Tuning an antibody against a fasciclin domain-containing protein

The target, a fasciclin domain-containing protein from Ilumatobacter sp.: ATNPDAELTAFLPTDAAFRRLVYEISGQWIRSEAEVFAAVVGLGVETVGNVLAYHVVPAKISYRDALASNGATIPTLLDGATLDVKVKRFFWFRYVQLVDADTNDRDARVVRPNIGGEAANGFAHGINRVMRPIDLP

The starting antibody Fv: VH: QVQLVQSGAEVQKPGASVKVSCKASGYPFTMPGANWVRQATGQGLEWMGWMNLYIDEAGYAQKFQGRVTLTRNTSISTAYMELTSLRSEDTAVYYCATPDFDEDKDEYTKLYWGQGTLVTVSS VL: DIQLTQSPSSLSASVGDSVTITCRASQGIGKDLAWYQQRPGKVPEVLIYAASTLYSGVPSRFSGSGSGTDFTLTISSLQPEDVATYYCQKDDDSSQTFGQGTRLEIK

The site centres on the target's F90, F91, W92, F93 and Y95, with K88, R89 and R94 alongside, and extends to R106, R109, the V111 to P113 stretch, and helix residues Y63 and R64. Antibody residues are marked heavy-chain or light-chain and numbered sequentially along each chain; unmarked residues are the target's. All structures and effects on binding are computed, not measured.

Round 1. Heavy-chain L111, in CDR-H3, rests against F91 and W92. Is L111->P a neutral change?

Result: No, it is predicted to be detrimental. Proline keeps W92 but loses F91, probably because its short ring lacks leucine's reach. The starting antibody remains the working design.

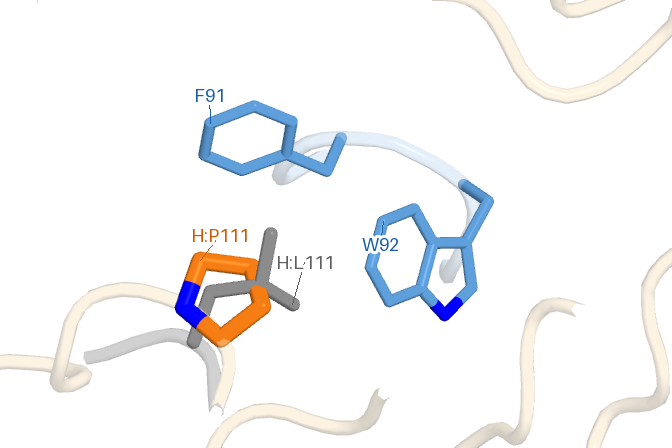
Heavy-chain L111->P beside F91 and W92, with the old side chain gray, the new one orange and target residues blue. Here and below, any dashes link polar atoms that lie close in one sampled model; the text counts only contacts that most of the models share.

Round 2. Light-chain Y49, a framework residue, lies against F90 and F91. Does Y49->F weaken or strengthen the grip?

Result: Neither; the modelled grip is essentially unchanged, and the edit is dropped. Both contacts survive, suggesting the hydroxyl adds little.

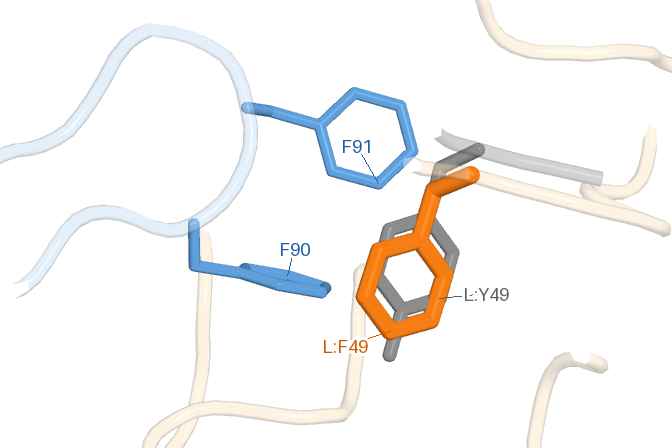
Light-chain Y49->F beside F90 and F91.

Round 3. Light-chain D93, in CDR-L3, touches W92 and forms a salt bridge with R94. Does the D93->E variant bind less or more avidly than the working design?

Result: More avidly, by prediction, and it becomes the working design. Glutamate keeps both partners, while heavy-chain Y54 gains contact with F93. The longer acid may reach the arginine more comfortably.

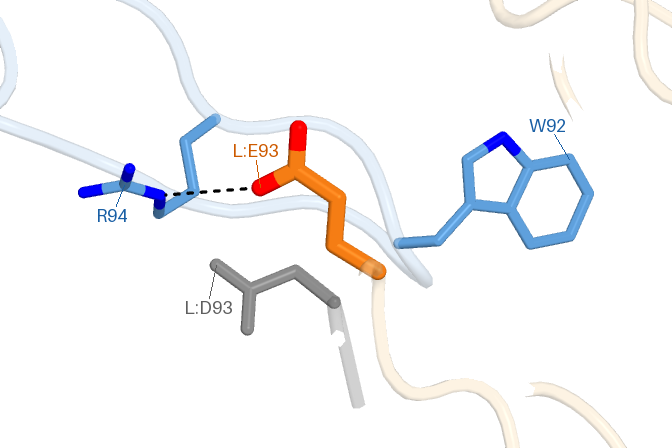
Light-chain D93->E beside W92 and R94.

Round 4. Heavy-chain K110, in CDR-H3, only grazes F90. Is binding worse or better with K110->F?

Result: Neither, as computed, so lysine stays. The ring also just brushes F90, apparently too peripheral to add useful packing.

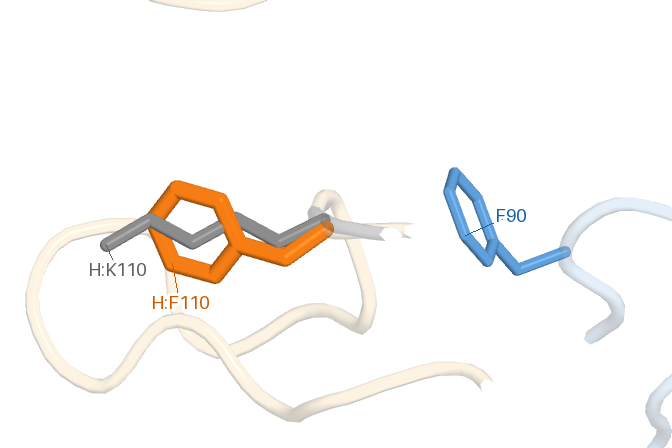
Heavy-chain K110->F near F90.

Round 5. Heavy-chain E103, in CDR-H3, pairs with R109 and hydrogen-bonds to R106 through backbone. Would E103->G hurt binding?

Result: Yes, it is predicted to hurt, and is discarded. The backbone bond survives but the salt bridge goes. Losing an acid among arginines is a likely cost, and glycine may also loosen the loop.

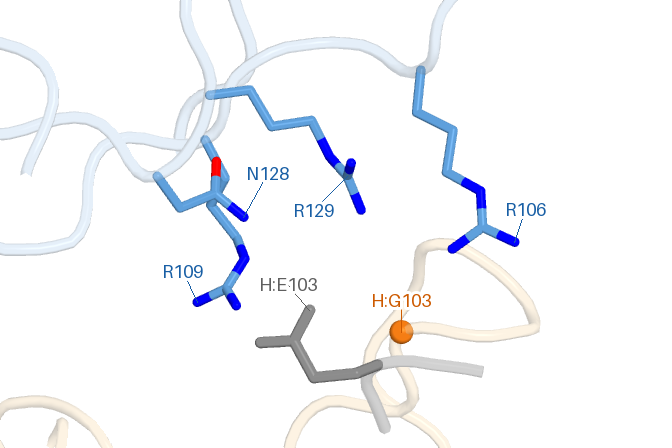
Heavy-chain E103->G with R106, R109, N128 and R129.

Round 6. Heavy-chain F101, in CDR-H3, leans on R109. Is F101->L bad news for binding?

Result: No, the predicted news is neutral, and phenylalanine stays. Leucine only skims R109, V111 and N128, so the ring's closer contact seems dispensable.

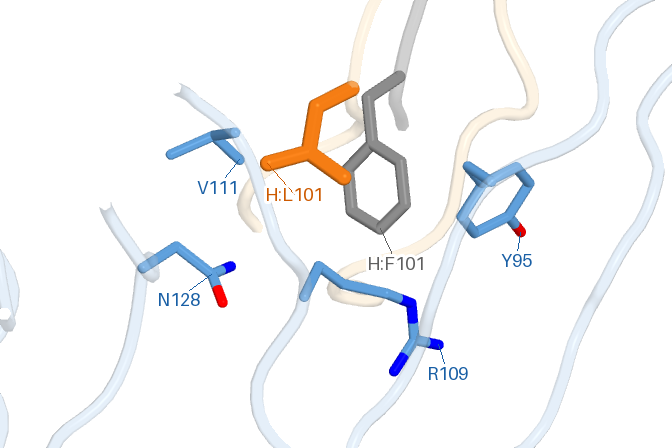
Heavy-chain F101->L with Y95, R109, V111 and N128.

Round 7. Heavy-chain T30, in CDR-H1, touches P113 and hydrogen-bonds to the V111 backbone through both its side chain and its backbone. Is T30->V a neutral change?

Result: Yes, neutral in the model, and not adopted. Valine loses those interactions and merely brushes V111 and R112. The contacts do not explain why this costs so little.

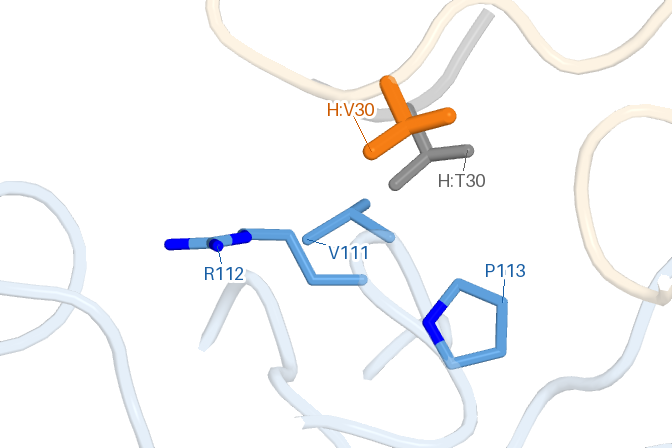
Heavy-chain T30->V beside V111, R112 and P113.

Round 8. Light-chain D32, in CDR-L1, forms a salt bridge with R89. Does D32->T weaken or strengthen the grip?

Result: Neither, by prediction, so aspartate stays. Threonine hardly reaches R89, but light-chain D91 also engages that arginine and may cushion the loss.

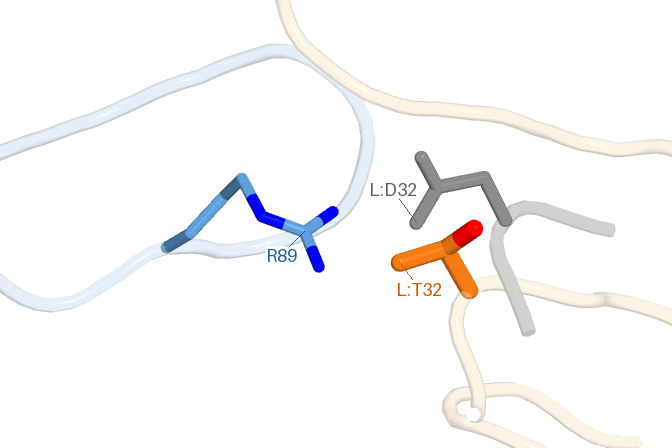
Light-chain D32->T near R89.

Round 9. Heavy-chain F29->Y, L53->N and K110->F arrive together. The old phenylalanine in CDR-H1 touches V111, the leucine in CDR-H2 has no lasting partner, and the lysine grazes F90. Does this variant bind less or more avidly?

Result: More avidly in the model, and all three edits join the working design. Their own contacts hardly change, but nearby heavy-chain M51, N52 and I55 gain contacts with W92, F93 and R64 respectively. CDR-H2 may be settling differently. Heavy-chain K110->F was neutral alone, and no single edit can be credited.

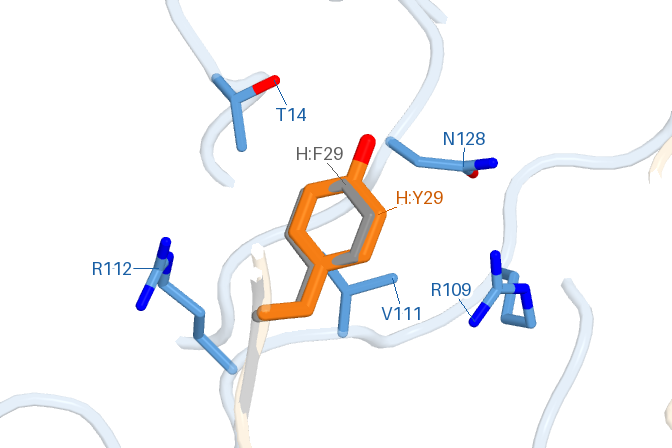
Heavy-chain F29->Y with T14, R109, V111, R112 and N128.

Round 10. Heavy-chain Y29 touches V111, and heavy-chain T30 bonds to V111 and meets P113. Heavy-chain Y54, in CDR-H2, contacts Y63, F93, V111 and P113 and hydrogen-bonds to the V111 backbone. Is binding worse or better with Y29->I, T30->W and Y54->L together?

Result: Worse, as computed, and the set is dropped. Isoleucine keeps V111, tryptophan lies against R112 and P113, and leucine keeps Y63, F93 and P113. The hydrogen bonds to V111 disappear, which may contribute, although heavy-chain T30 gave up its share harmlessly in round 7.

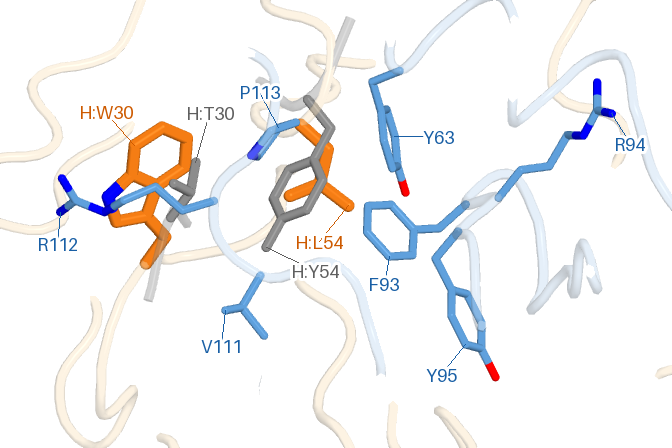
Heavy-chain Y54->L and T30->W with Y63, F93, R94, Y95, V111, R112 and P113.

Round 11. Heavy-chain N35, in CDR-H1, touches W92, and light-chain Y49 touches F90 and F91. Light-chain D91, in CDR-L3, meets F91 and makes a backbone hydrogen bond with R89. Would N35->Y, Y49->V and D91->Y together hurt binding?

Result: Yes, they are predicted to hurt, and none is kept. The new tyrosines retain W92 and F91, but the R89 bond goes and valine misses F90. Lost contacts or crowding could be responsible; the edits cannot be separated.

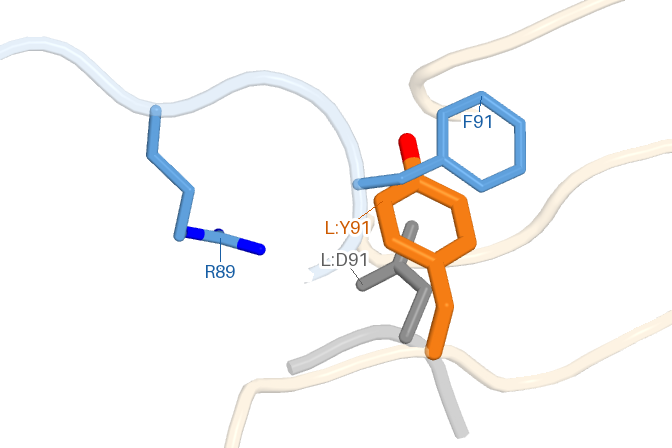
Light-chain D91->Y beside R89 and F91.

Round 12. Heavy-chain G33, in CDR-H1, grazes W92. In CDR-H2, heavy-chain M51 has a backbone hydrogen bond with W92, and heavy-chain N52 touches F93. Are G33->V, M51->L and N52->Y together bad news?

Result: Yes, predicted binding suffers, so the working design stands. Valine meets W92 and F93, tyrosine keeps F93 and bonds to the R94 backbone, and leucine has no stable contact. Meanwhile CDR-H1 loses contacts with V111 and R112, perhaps displaced by the added bulk.

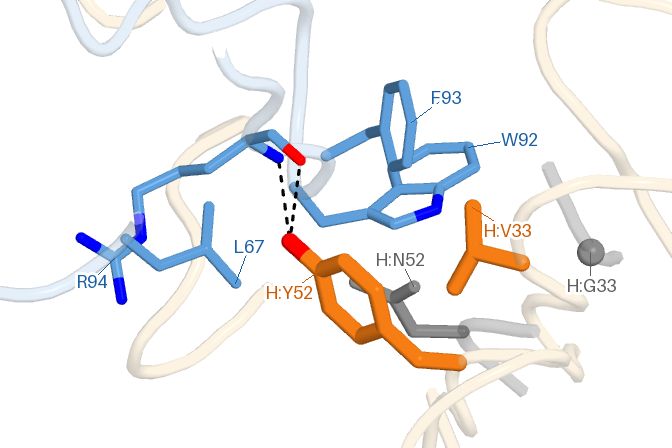
Heavy-chain N52->Y and G33->V with L67, W92, F93 and R94.

Round 13. Heavy-chain P28, in CDR-H1, makes a backbone hydrogen bond with R112. Is P28->T a neutral change?

Result: No, it is predicted to be beneficial and enters the working design. The bond persists, heavy-chain Y29 gains R112 and heavy-chain F101 gains V111, though some other contacts fade. Removing proline's constraint may let the loop fit better.

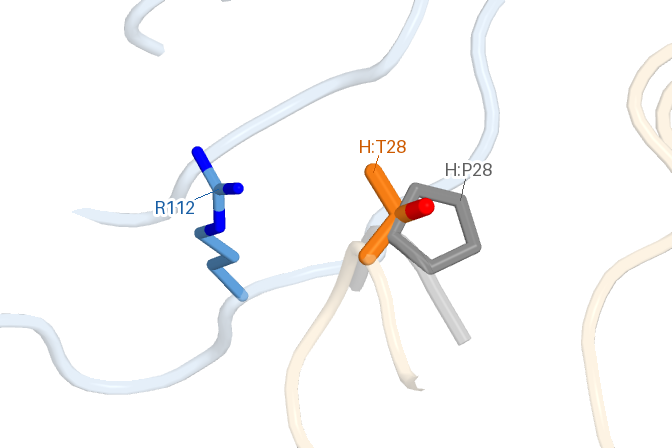
Heavy-chain P28->T beside R112.

Round 14. Heavy-chain E107, in CDR-H3, forms salt bridges with K88 and R109 and hydrogen-bonds to Y95. Does E107->W weaken or strengthen the grip?

Result: It greatly weakens the modelled grip and is rejected. Tryptophan only brushes K88 and Y95. A bulky, uncharged ring seems a poor substitute for an acid between positive charges.

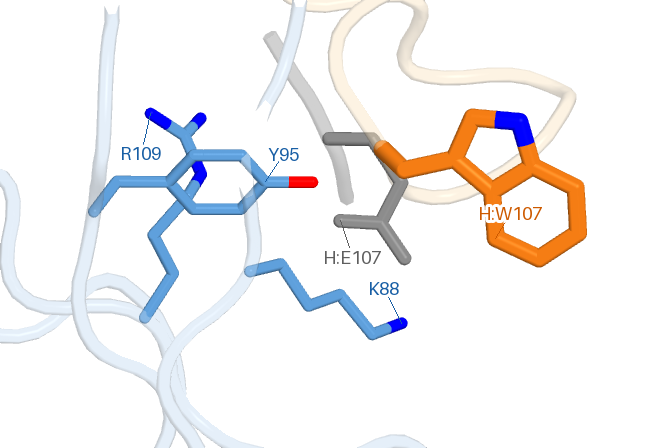
Heavy-chain E107->W with K88, Y95 and R109.

Round 15. Heavy-chain D106, in CDR-H3, forms salt bridges with R106 and R129 and hydrogen bonds with R109 and N128. Does the D106->N variant bind less or more avidly?

Result: About equally avidly, by prediction, so aspartate stays. Asparagine loses the salt bridges but keeps the hydrogen bonds and adds one to the D107 backbone, which may compensate.

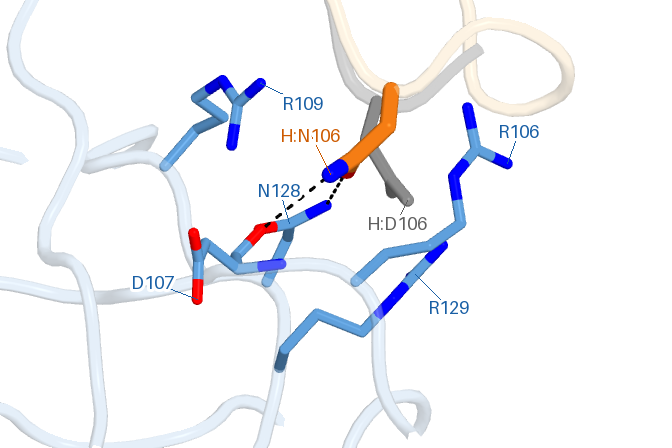
Heavy-chain D106->N with R106, D107, R109, N128 and R129.

Round 16. Heavy-chain Y29 touches V111 and R112, heavy-chain F101 touches R109, V111 and N128, and light-chain E93 meets W92 and pairs with R94. Is binding worse or better with Y29->F, F101->Y and E93->D together?

Result: Worse in the model, and the set is discarded. Phenylalanine keeps only V111 and tyrosine only R109, while aspartate holds both partners and adds R89. Two edits undo earlier adopted changes, which fits the decline, but the blame cannot be divided.

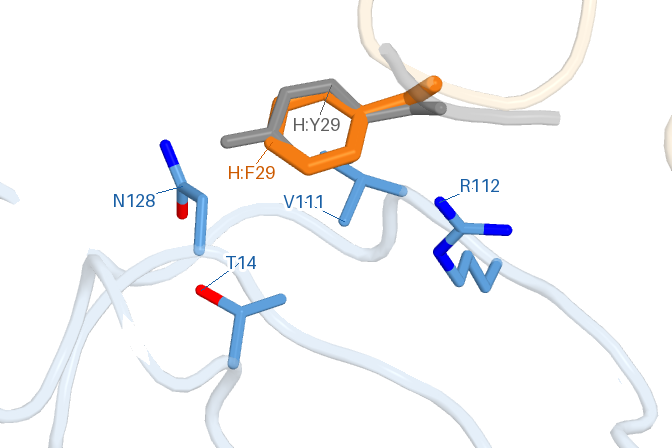
Heavy-chain Y29->F with T14, V111, R112 and N128.

The best design comes from round 13 and carries heavy-chain P28->T, F29->Y, L53->N and K110->F with light-chain D93->E. Its interface is confidently modelled, and it is predicted to bind far better than the start.

Its sequence: VH: QVQLVQSGAEVQKPGASVKVSCKASGYTYTMPGANWVRQATGQGLEWMGWMNNYIDEAGYAQKFQGRVTLTRNTSISTAYMELTSLRSEDTAVYYCATPDFDEDKDEYTFLYWGQGTLVTVSS VL: DIQLTQSPSSLSASVGDSVTITCRASQGIGKDLAWYQQRPGKVPEVLIYAASTLYSGVPSRFSGSGSGTDFTLTISSLQPEDVATYYCQKDDESSQTFGQGTRLEIK

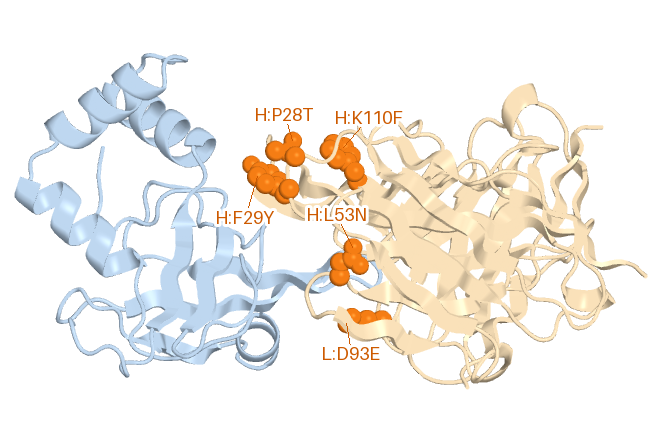
The whole final complex, with the target pale blue, the antibody pale orange and side chains that differ from the start as orange spheres.

The predictions favor a nonpolar cradle for the target's F90 to F93: leucine at heavy-chain 111 and an aromatic ring at light-chain 49, supported in the model by heavy-chain W50, Y54 and Y108. Around it, they favor glutamates facing the basic residues, above all heavy-chain 107 between K88 and R109, then heavy-chain 103 and light-chain 93. Not every salt bridge counts equally, since light-chain 32 and heavy-chain 106 each tolerate a neutral polar residue.

Along V111 to P113, the predictions favor threonine over proline at heavy-chain 28, with tyrosine at heavy-chain 29 supported only in combination. They argue against proline at heavy-chain 111 and against trading the heavy-chain glutamates for glycine or tryptophan. More tentatively, they discourage adding bulk around W92 and F93, where new contacts can come at the expense of existing ones.